The target was a type II toxin-antitoxin system HicB family antitoxin from Avibacterium paragallinarum.

Target sequence: MIFTVAVETPQNEDQAFGMAVPALCQLNYGCFSAADTVEELLPMVTEAIRLNLESMVDDGIDLTTLHDKGYAHYKTDPDYADFDSWLLVDIDLTEYLGDKQTIAIDIPDYLLKRVDRRIAEMGNIYKTRSGFFATAAHRELYAHGNPES

Starting nanobody, numbered sequentially along the chain: QVQLQESGGGLVQPGGSLRLSCAASGRTSNTYAMGWFRQAPGKGREFVASIKIYSGKTDYTDSVKGRFTISRDNAKNTMYLQMNNLKPEDTATYYCARRDGPGGSDDEDNYDHWGQGTQVTVSS

Predicted complex (target, then binder):
């Protein structure tokens, strides 16, 4: 996924380059970074993006809903008026989403019939057995809160 | 659940000094900036000072430049406002606030979390 990065150039030696990643600042998250030199901008913000994506996965956020509006949008957005430079960073989300795997599981026939009935009733949400079980697994993983913060 | 708690307000004579503190608790990883606002009786809440957490950039309203200094203690997750050469016009309830997004300016509408306020009174 291509992420737009907003950059604020330091105005004195007591300040660093400031960075924000707009696509990661709108889901009650914030993705920010800093660098002392131009050469550190990319590695510092790339680490910040990866840490933010990890935290979002741990919190149960669906990363497929992430949207970057593009630098042409953000550079004219009053919310980003303090930023004077822009970077584009390409991050492979496969590490966080993974590839699909086919698995075989044993499910009580009674329960599977209830699952199939629910899918038929709510087909705009689940669509398939695979969709149902993916949603259910994600919900169960976060049902008791995150064991680590 | 973000919580902000101000302390250090009080009564001081003109020309005196106070140091306000703002202790933050809860999730801090998405904090873009912290700031101080003030509200005098019968007036709107106005911006005083801000600090950007990652870059260290500060900003001040004109009436406090050179007299007030905003700072942050990284180890204690605490923001401070050092107020020197206080004037009667500085009398207000002072609020600490936290901005989670980089968006916009230091307008109060851009700040997401607020403390309860601490009273500062400058009077002879």
């Amino acid at each position: 996924m291509i992420f737009t990065v907003a950059v604020e150039t330091p105005q004195n030696e007591d300040q660093a380059f400031g960075m924000a990643v707009p696509a990661l600042c709108q889901l009650n998250y914030g993705c920010f970074s800093a660098a002392d030199t131009v050469e550190e901008l990319l590695p510092m913000v790339t680490e910040a993006i990866r840490l933010n994506l990890e935290s979002m996965v741990d919190d149960g956020i669906d990363l497929t809903t992430l949207h970057d509006k593009g630098y042409a949008h953000y550079k004219t957005d009053p919310d980003y008026a303090d930023f004077d430079s822009w970077l584009l960073v390409d991050i492979d989300l496969t590490e966080y989403l993974g590839d699909k795997q086919t698995i075989a599981i044993d499910i009580p026939d009674y329960l599977l019939k209830r699952v199939d009935r629910r899918i038929a009733e709510m087909g705009n949400i689940y669509k398939t057995r695979s969709g149902f079980f993916a949603t259910a697994a994600h919900r169960e993983l976060y049902a008791h809160g995150n064991p680590e913060s | 659940q973000v919580q902000l708690q101000e302390s250090g307000g009080g009564l001081v004579q003109p020309g005196g000094s106070l140091r306000l503190s703002c202790a933050a608790s809860g999730r801090t990883s998405n904090t873009y900036a912290m700031g101080w606002f003030r509200q005098a009786p019968g007036k709107g809440r106005e911006f005083v000072a801000s600090i950007k957490i990652y870059s260290g950039k500060t900003d001040y309203t004109d009436s406090v430049k050179g007299r007030f200094t905003i700072s942050r203690d990284n180890a204690k997750n605490t923001m401070y406002l050092q107020m020197n050469n206080l004037k009667p016009e500085d009398t207000a309830t002072y609020y600490c606030a936290r901005r989670d997004g980089p968006g916009g300016s230091d307008d109060e509408d851009n700040y997401d979390h607020w403390g309860q306020g601490t009273q500062v009174t400058v009077s002879s």

Every structure and binding effect here came from computational prediction, not from a laboratory test.

## Mutant 1

P102T, in the nanobody's CDR3, seemed not to matter for predicted binding. Pro102 had rested against the target's Ala20, Cys25, Phe32, Tyr80 and Phe83. Threonine kept the aromatic partners, lost the others and hydrogen-bonded to the target's Asp79 backbone, perhaps an even trade. The starting sequence remained the working design.

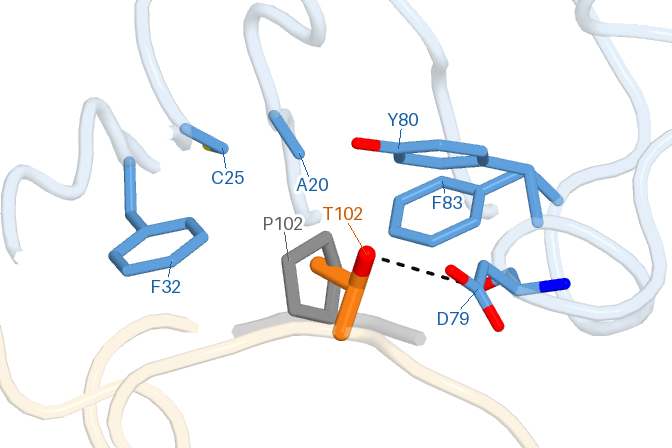
P102T near target Phe32, Asp79, Tyr80 and Phe83, with the old side chain gray, the new one orange and target residues blue. Dashes in these pictures mark polar contacts in a single prediction; the text counts only contacts that most of the models share.

## Mutant 2

For K57Q/T58N/D100N/P102R, the computed verdict was inconsequential. In CDR2, Gln57 exchanged lysine's salt bridge to target Glu8 for hydrogen bonds to the backbone of Glu8 and Ala16. Arg102 left proline's hydrophobic patch for target Asp79, while Asn58 and Asn100 made little or no contact. New links elsewhere, including a salt bridge from binder Arg99 to target Asp82, may have compensated. Nothing was kept.

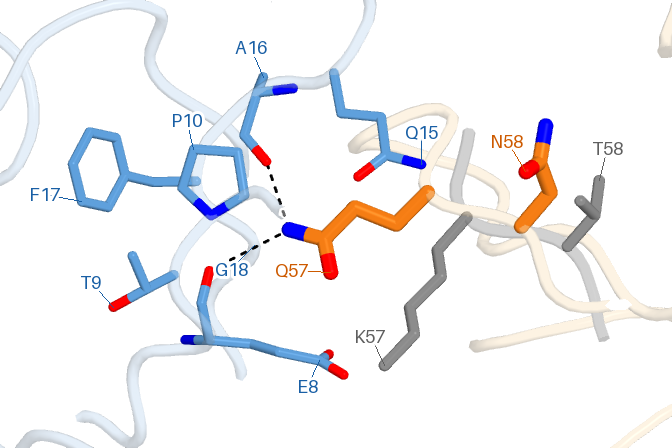
K57Q/T58N near target Glu8, Pro10, Gln15 and Ala16.

## Mutant 3

In this binder, Y32I left predicted binding about the same and was set aside. The CDR1 tyrosine had touched the target's Phe32 and Phe83, but isoleucine reached only Phe32, and binder Pro102 lost contact with both rings. Apparently this design could spare some aromatic packing.

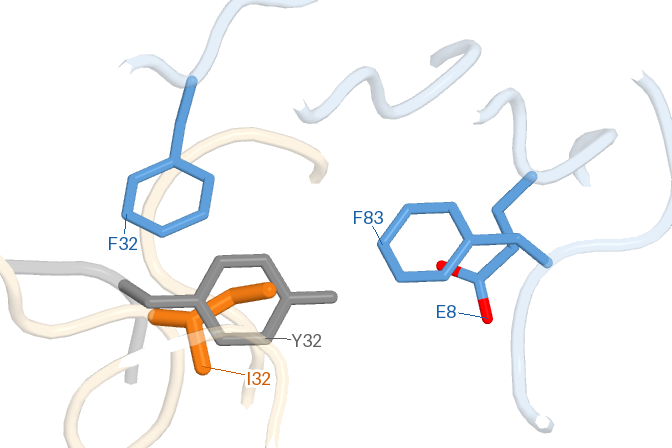
Y32I beside target Phe32 and Phe83.

## Mutant 4

In silico, the affinity of Y32N was on par with the working design, which stayed unchanged. Asparagine kept target Phe32 and lost the same contacts as isoleucine. Since a polar and a hydrophobic replacement fared alike, the position seemed tolerant in this background.

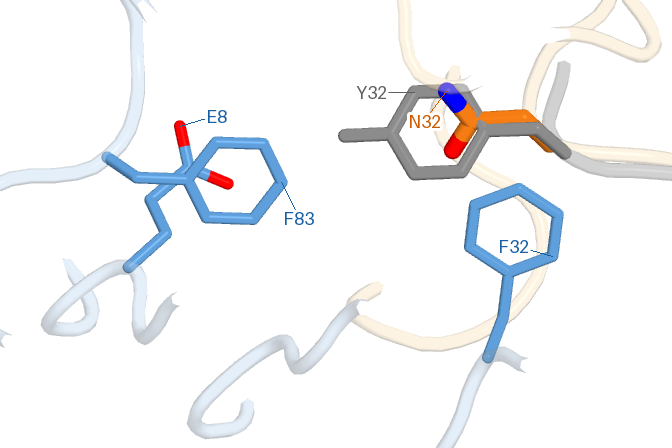
Y32N beside target Phe32 and Phe83.

## Mutant 5

G104P was worth a look, because it greatly improved predicted binding. Gly104 had formed a backbone hydrogen bond with target Asp79. Proline, which has no amide hydrogen, only grazed Pro78 and Asp79, and the backbone bond passed to binder Gly103. That handover hardly explained so large a gain, but proline may have stiffened CDR3 in a suitable shape. This became the working design.

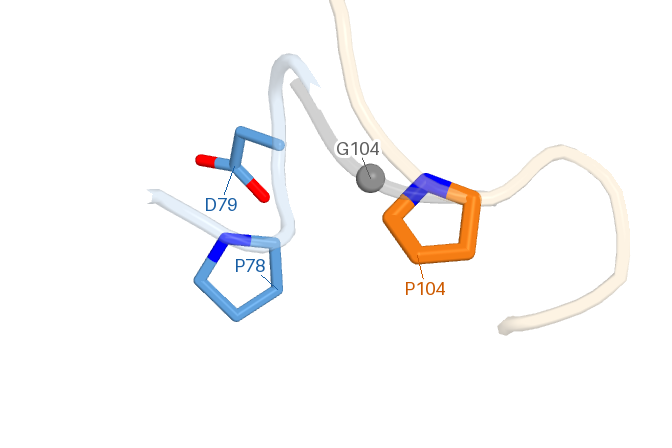
G104P beside target Pro78 and Asp79.

## Mutant 6

G101R/S105A seemed to help predicted binding, and both substitutions were carried forward. Gly101 had brushed target Phe32, and arginine merely brushed Cys25 as well. Position 105 had no lasting contact as serine or alanine, and binder Lys57 lost a contact with target Gln11. These contacts did not account for the gain, and neither substitution could be credited alone.

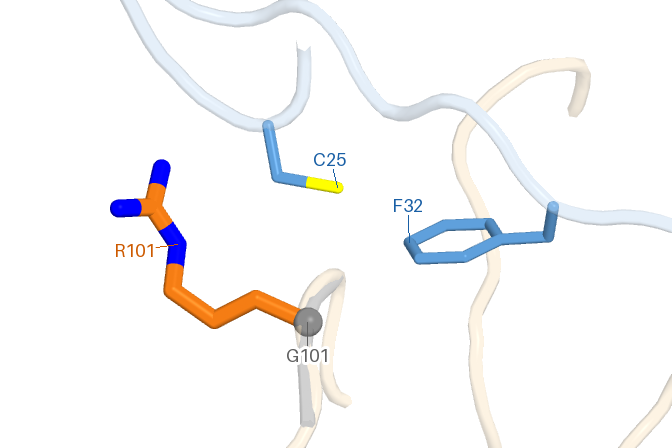
G101R near target Cys25 and Phe32.

## Mutant 7

The computed verdict on K57R was inconsequential. Arginine preserved lysine's salt bridge to target Glu8 and its contact with Gln15, and additionally reached Gln11. Binder Arg101 also gained a hydrogen bond to the target's Tyr29 backbone. Either positive side chain appeared to suit Glu8, and the working design retained lysine.

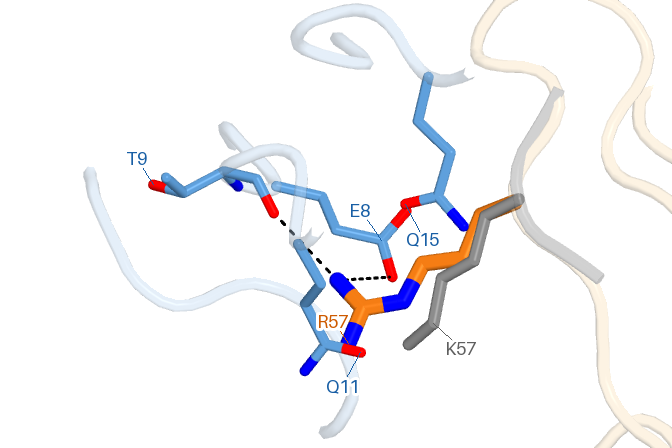
K57R near target Glu8, Gln11 and Gln15.

## Mutant 8

In this binder, Y32F/S55N/G56I/R101N reduced predicted binding and was dropped. The new phenylalanine kept tyrosine's aromatic partners. Asn55 retained serine's backbone bond to target Ala16 and added a hydrogen bond to Glu8, Ile56 skimmed Asp14 and Gln15, and Asn101 hydrogen-bonded to target Asn28. Added contacts left the decline unexplained, though losing a flexible glycine or a positive charge could have mattered.

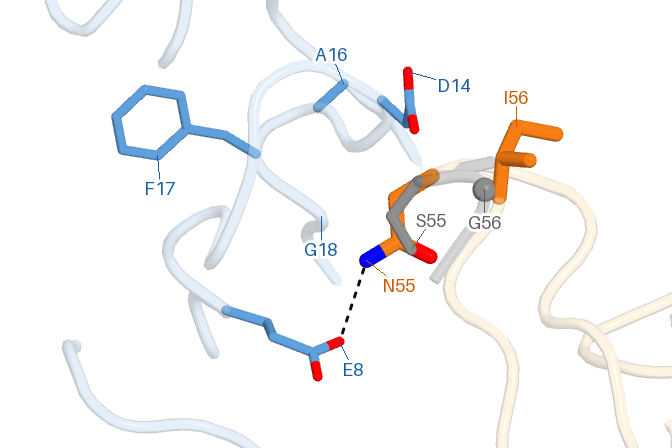
S55N/G56I near target Glu8, Asp14, Ala16 and Gly18.

## Mutant 9

The modelled affinity of G103A was level with the working design, so glycine stayed. Alanine lost the backbone hydrogen bond to target Asp79 and only lightly touched that residue. The bond therefore looked dispensable here, at least with a small replacement.

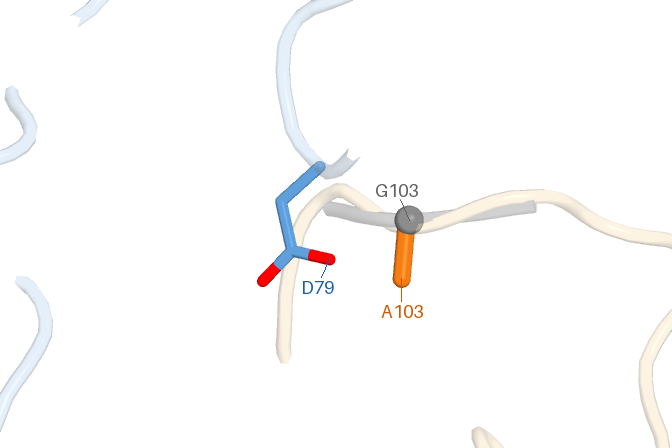
G103A beside target Asp79.

## Mutant 10

Y32F/K52H/K57M/R101W merited a look, because it impaired predicted binding. Lys52 had formed salt bridges with target Glu8 and Asp82, whereas histidine only hydrogen-bonded to Glu8. Met57 lay along the target from Glu8 to Gln11 but could not replace lysine's charge. Phenylalanine preserved tyrosine's packing, and Trp101 settled against target Cys25 and Gln26. Removing positive charge beside acidic residues plausibly outweighed the extra packing, although no substitution was isolated. The mutant was discarded.

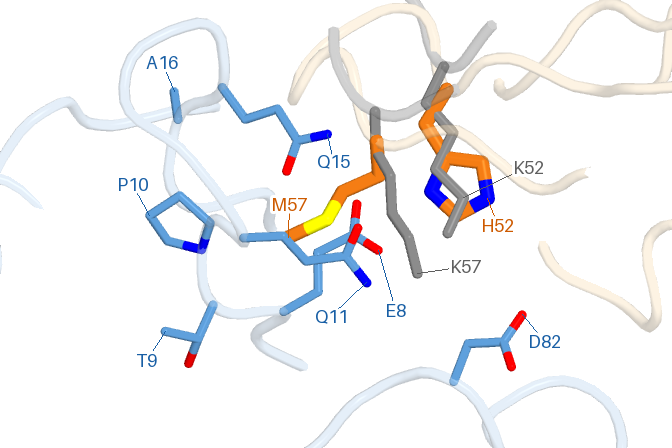
K52H/K57M near target Glu8, Gln11, Gln15 and Asp82.

## Mutant 11

Y32L/G103R seemed to hurt predicted binding and was not kept. Leu32 held target Phe32 but lost Phe83, a loss tolerated earlier. Arg103 exchanged glycine's backbone bond for a salt bridge with target Asp79. Despite the complementary charge, a long side chain may have suited this part of the loop poorly.

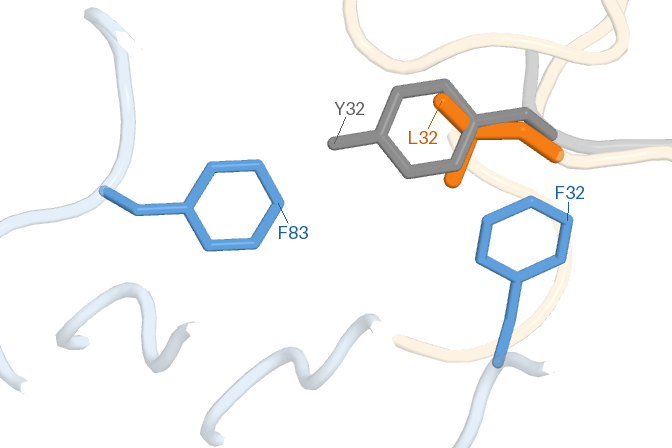
Y32L beside target Phe32 and Phe83.

## Mutant 12

For G56K/K57R/R101W/G103E, the computed verdict was detrimental, and the working design stood. Arg57 kept the salt bridge to target Glu8, Lys56 made only glancing contacts, and Trp101 leaned on target Cys25 and Tyr29. Glu103 gave up the backbone bond and put negative charge beside target Asp79. Repulsion was a possible cause, but the preceding mutant had also declined with arginine there, so size may have mattered too.

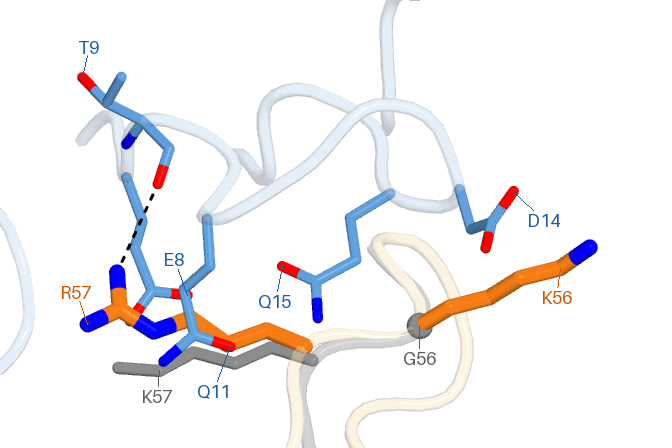
G56K/K57R near target Glu8, Thr9, Asp14 and Gln15.

## Mutant 13

In this binder, T31E/K57R/T58R/G103A boosted predicted binding and became the working design. Arg57 maintained the salt bridge to target Glu8, and Ala103 both nestled against target Asp79 and held the backbone bond. Like threonine, Glu31 scarcely touched target Phe32, while Arg58 had no stable partner. Binder Arg27, Ser29 and Asn30 gained contacts with target Asn28, and Tyr32 lost Phe83.

K57R and G103A had each been neutral alone. The gain may therefore have come from the other substitutions or the combination, perhaps by reseating CDR1.

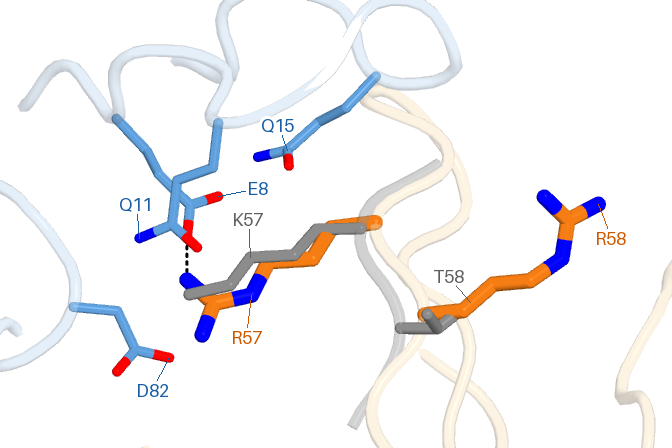
K57R/T58R near target Glu8, Gln15 and Asp82.

## Mutant 14

In silico, the affinity of N30L/Y32V fell far below that of the working design, and the pair was rejected. Leu30 still touched target Asn28 and Tyr29, and Val32 still touched Phe32, while binder Tyr54 lost target Ser33 and gained Gly18. Such modest shifts did not explain the size of the drop. Since position 32 had tolerated smaller residues earlier, losing polar Asn30 was a suspect, though untested alone.

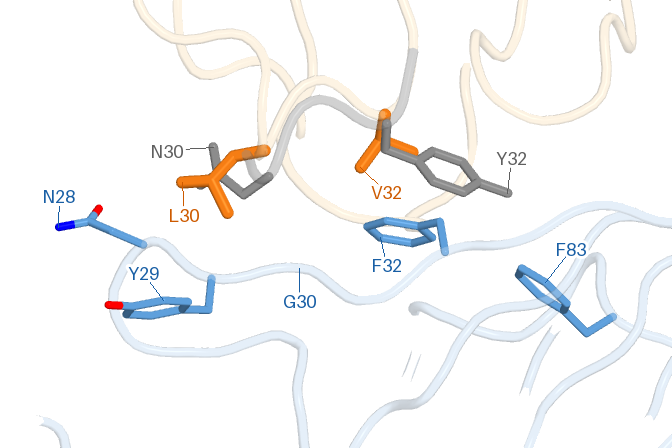
N30L/Y32V near target Asn28, Tyr29 and Phe32.

## Mutant 15

Y32F/S55H/R57Q/A103V deserved a look, because it severely impaired predicted binding. His55 and Val103 still touched the target but lost the backbone bonds to Ala16 and Asp79, respectively. Gln57 reduced the Glu8 salt bridge to a hydrogen bond, while phenylalanine kept tyrosine's contact. Earlier mutants had tolerated glutamine at 57 or loss of the Asp79 bond, so weakening several anchors together may have been the problem. None of these substitutions was retained.

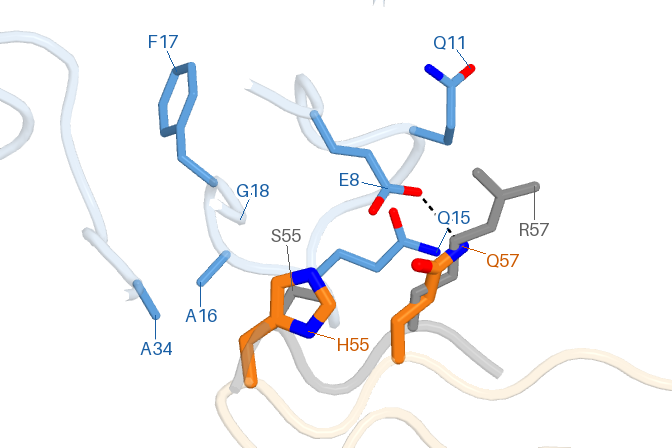
S55H/R57Q near target Glu8, Gln15, Ala16 and Gly18.

## Mutant 16

R27S/Y54W seemed to make no difference to predicted binding and was not adopted. Trp54 covered target Phe32 and Ser33 as tyrosine had. Ser27 lost arginine's contact with target Asn28, and binder Ser29 lost its hydrogen bond there. Those CDR1 contacts appeared expendable, unless the larger ring compensated for them.

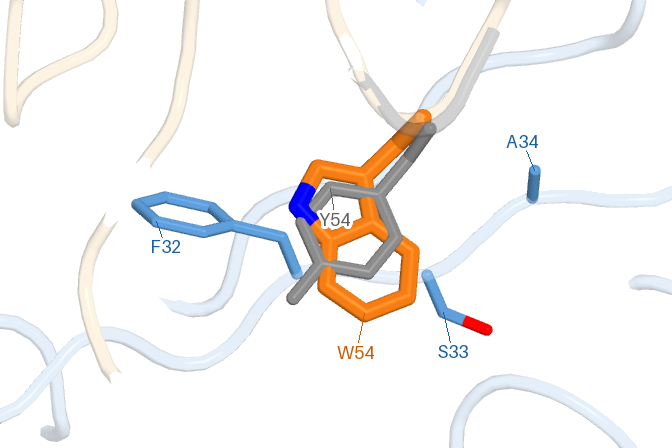
Y54W beside target Phe32, Ser33 and Ala34.

## What the predictions favored

The best design was mutant 13, carrying T31E/K57R/T58R/G101R/G103A/G104P/S105A. It had a confidently modelled interface and far better predicted binding than the start.

Final sequence: QVQLQESGGGLVQPGGSLRLSCAASGRTSNEYAMGWFRQAPGKGREFVASIKIYSGRRDYTDSVKGRFTISRDNAKNTMYLQMNNLKPEDTATYYCARRDRPAPADDEDNYDHWGQGTQVTVSS

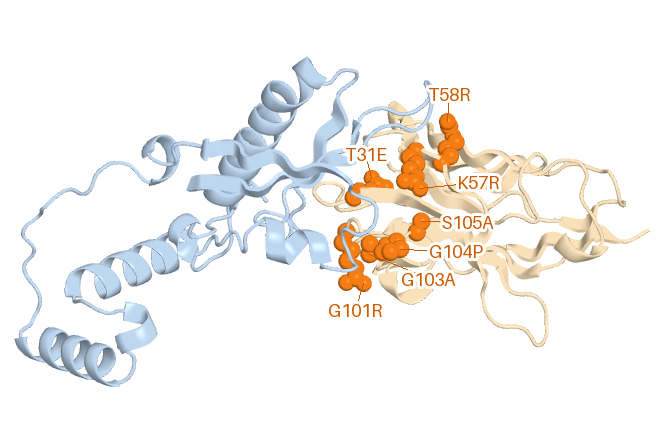
The final complex, with the target pale blue, the binder pale orange and side chains that differ from the start as orange spheres.

The predictions favored positive charge facing the target's Glu8 and Asp82, supplied by binder Lys52 and by lysine or arginine at 57. Ser55 held the target's Ala16 backbone. Around target Phe32, they supported an aromatic residue at binder position 54, with Tyr32 and Pro102 as useful defaults that had each proved replaceable early on. Asn30 was best left against target Asn28 and Tyr29.

Near target Asp79, the clearest preference was proline at binder position 104, preceded by glycine or alanine. The Arg101/Ala105 pair also helped, for unclear reasons.

The predictions argued against combinations that put larger residues at 103, replaced Gly56, removed both CDR2 charges, made Asn30 hydrophobic or broke both backbone bonds. Those warnings all came from multiple substitutions, so individual blame remained uncertain. Extra contacts alone were a poor guide, and this target seemed to favor preserved polar anchors and a compact, restrained CDR3.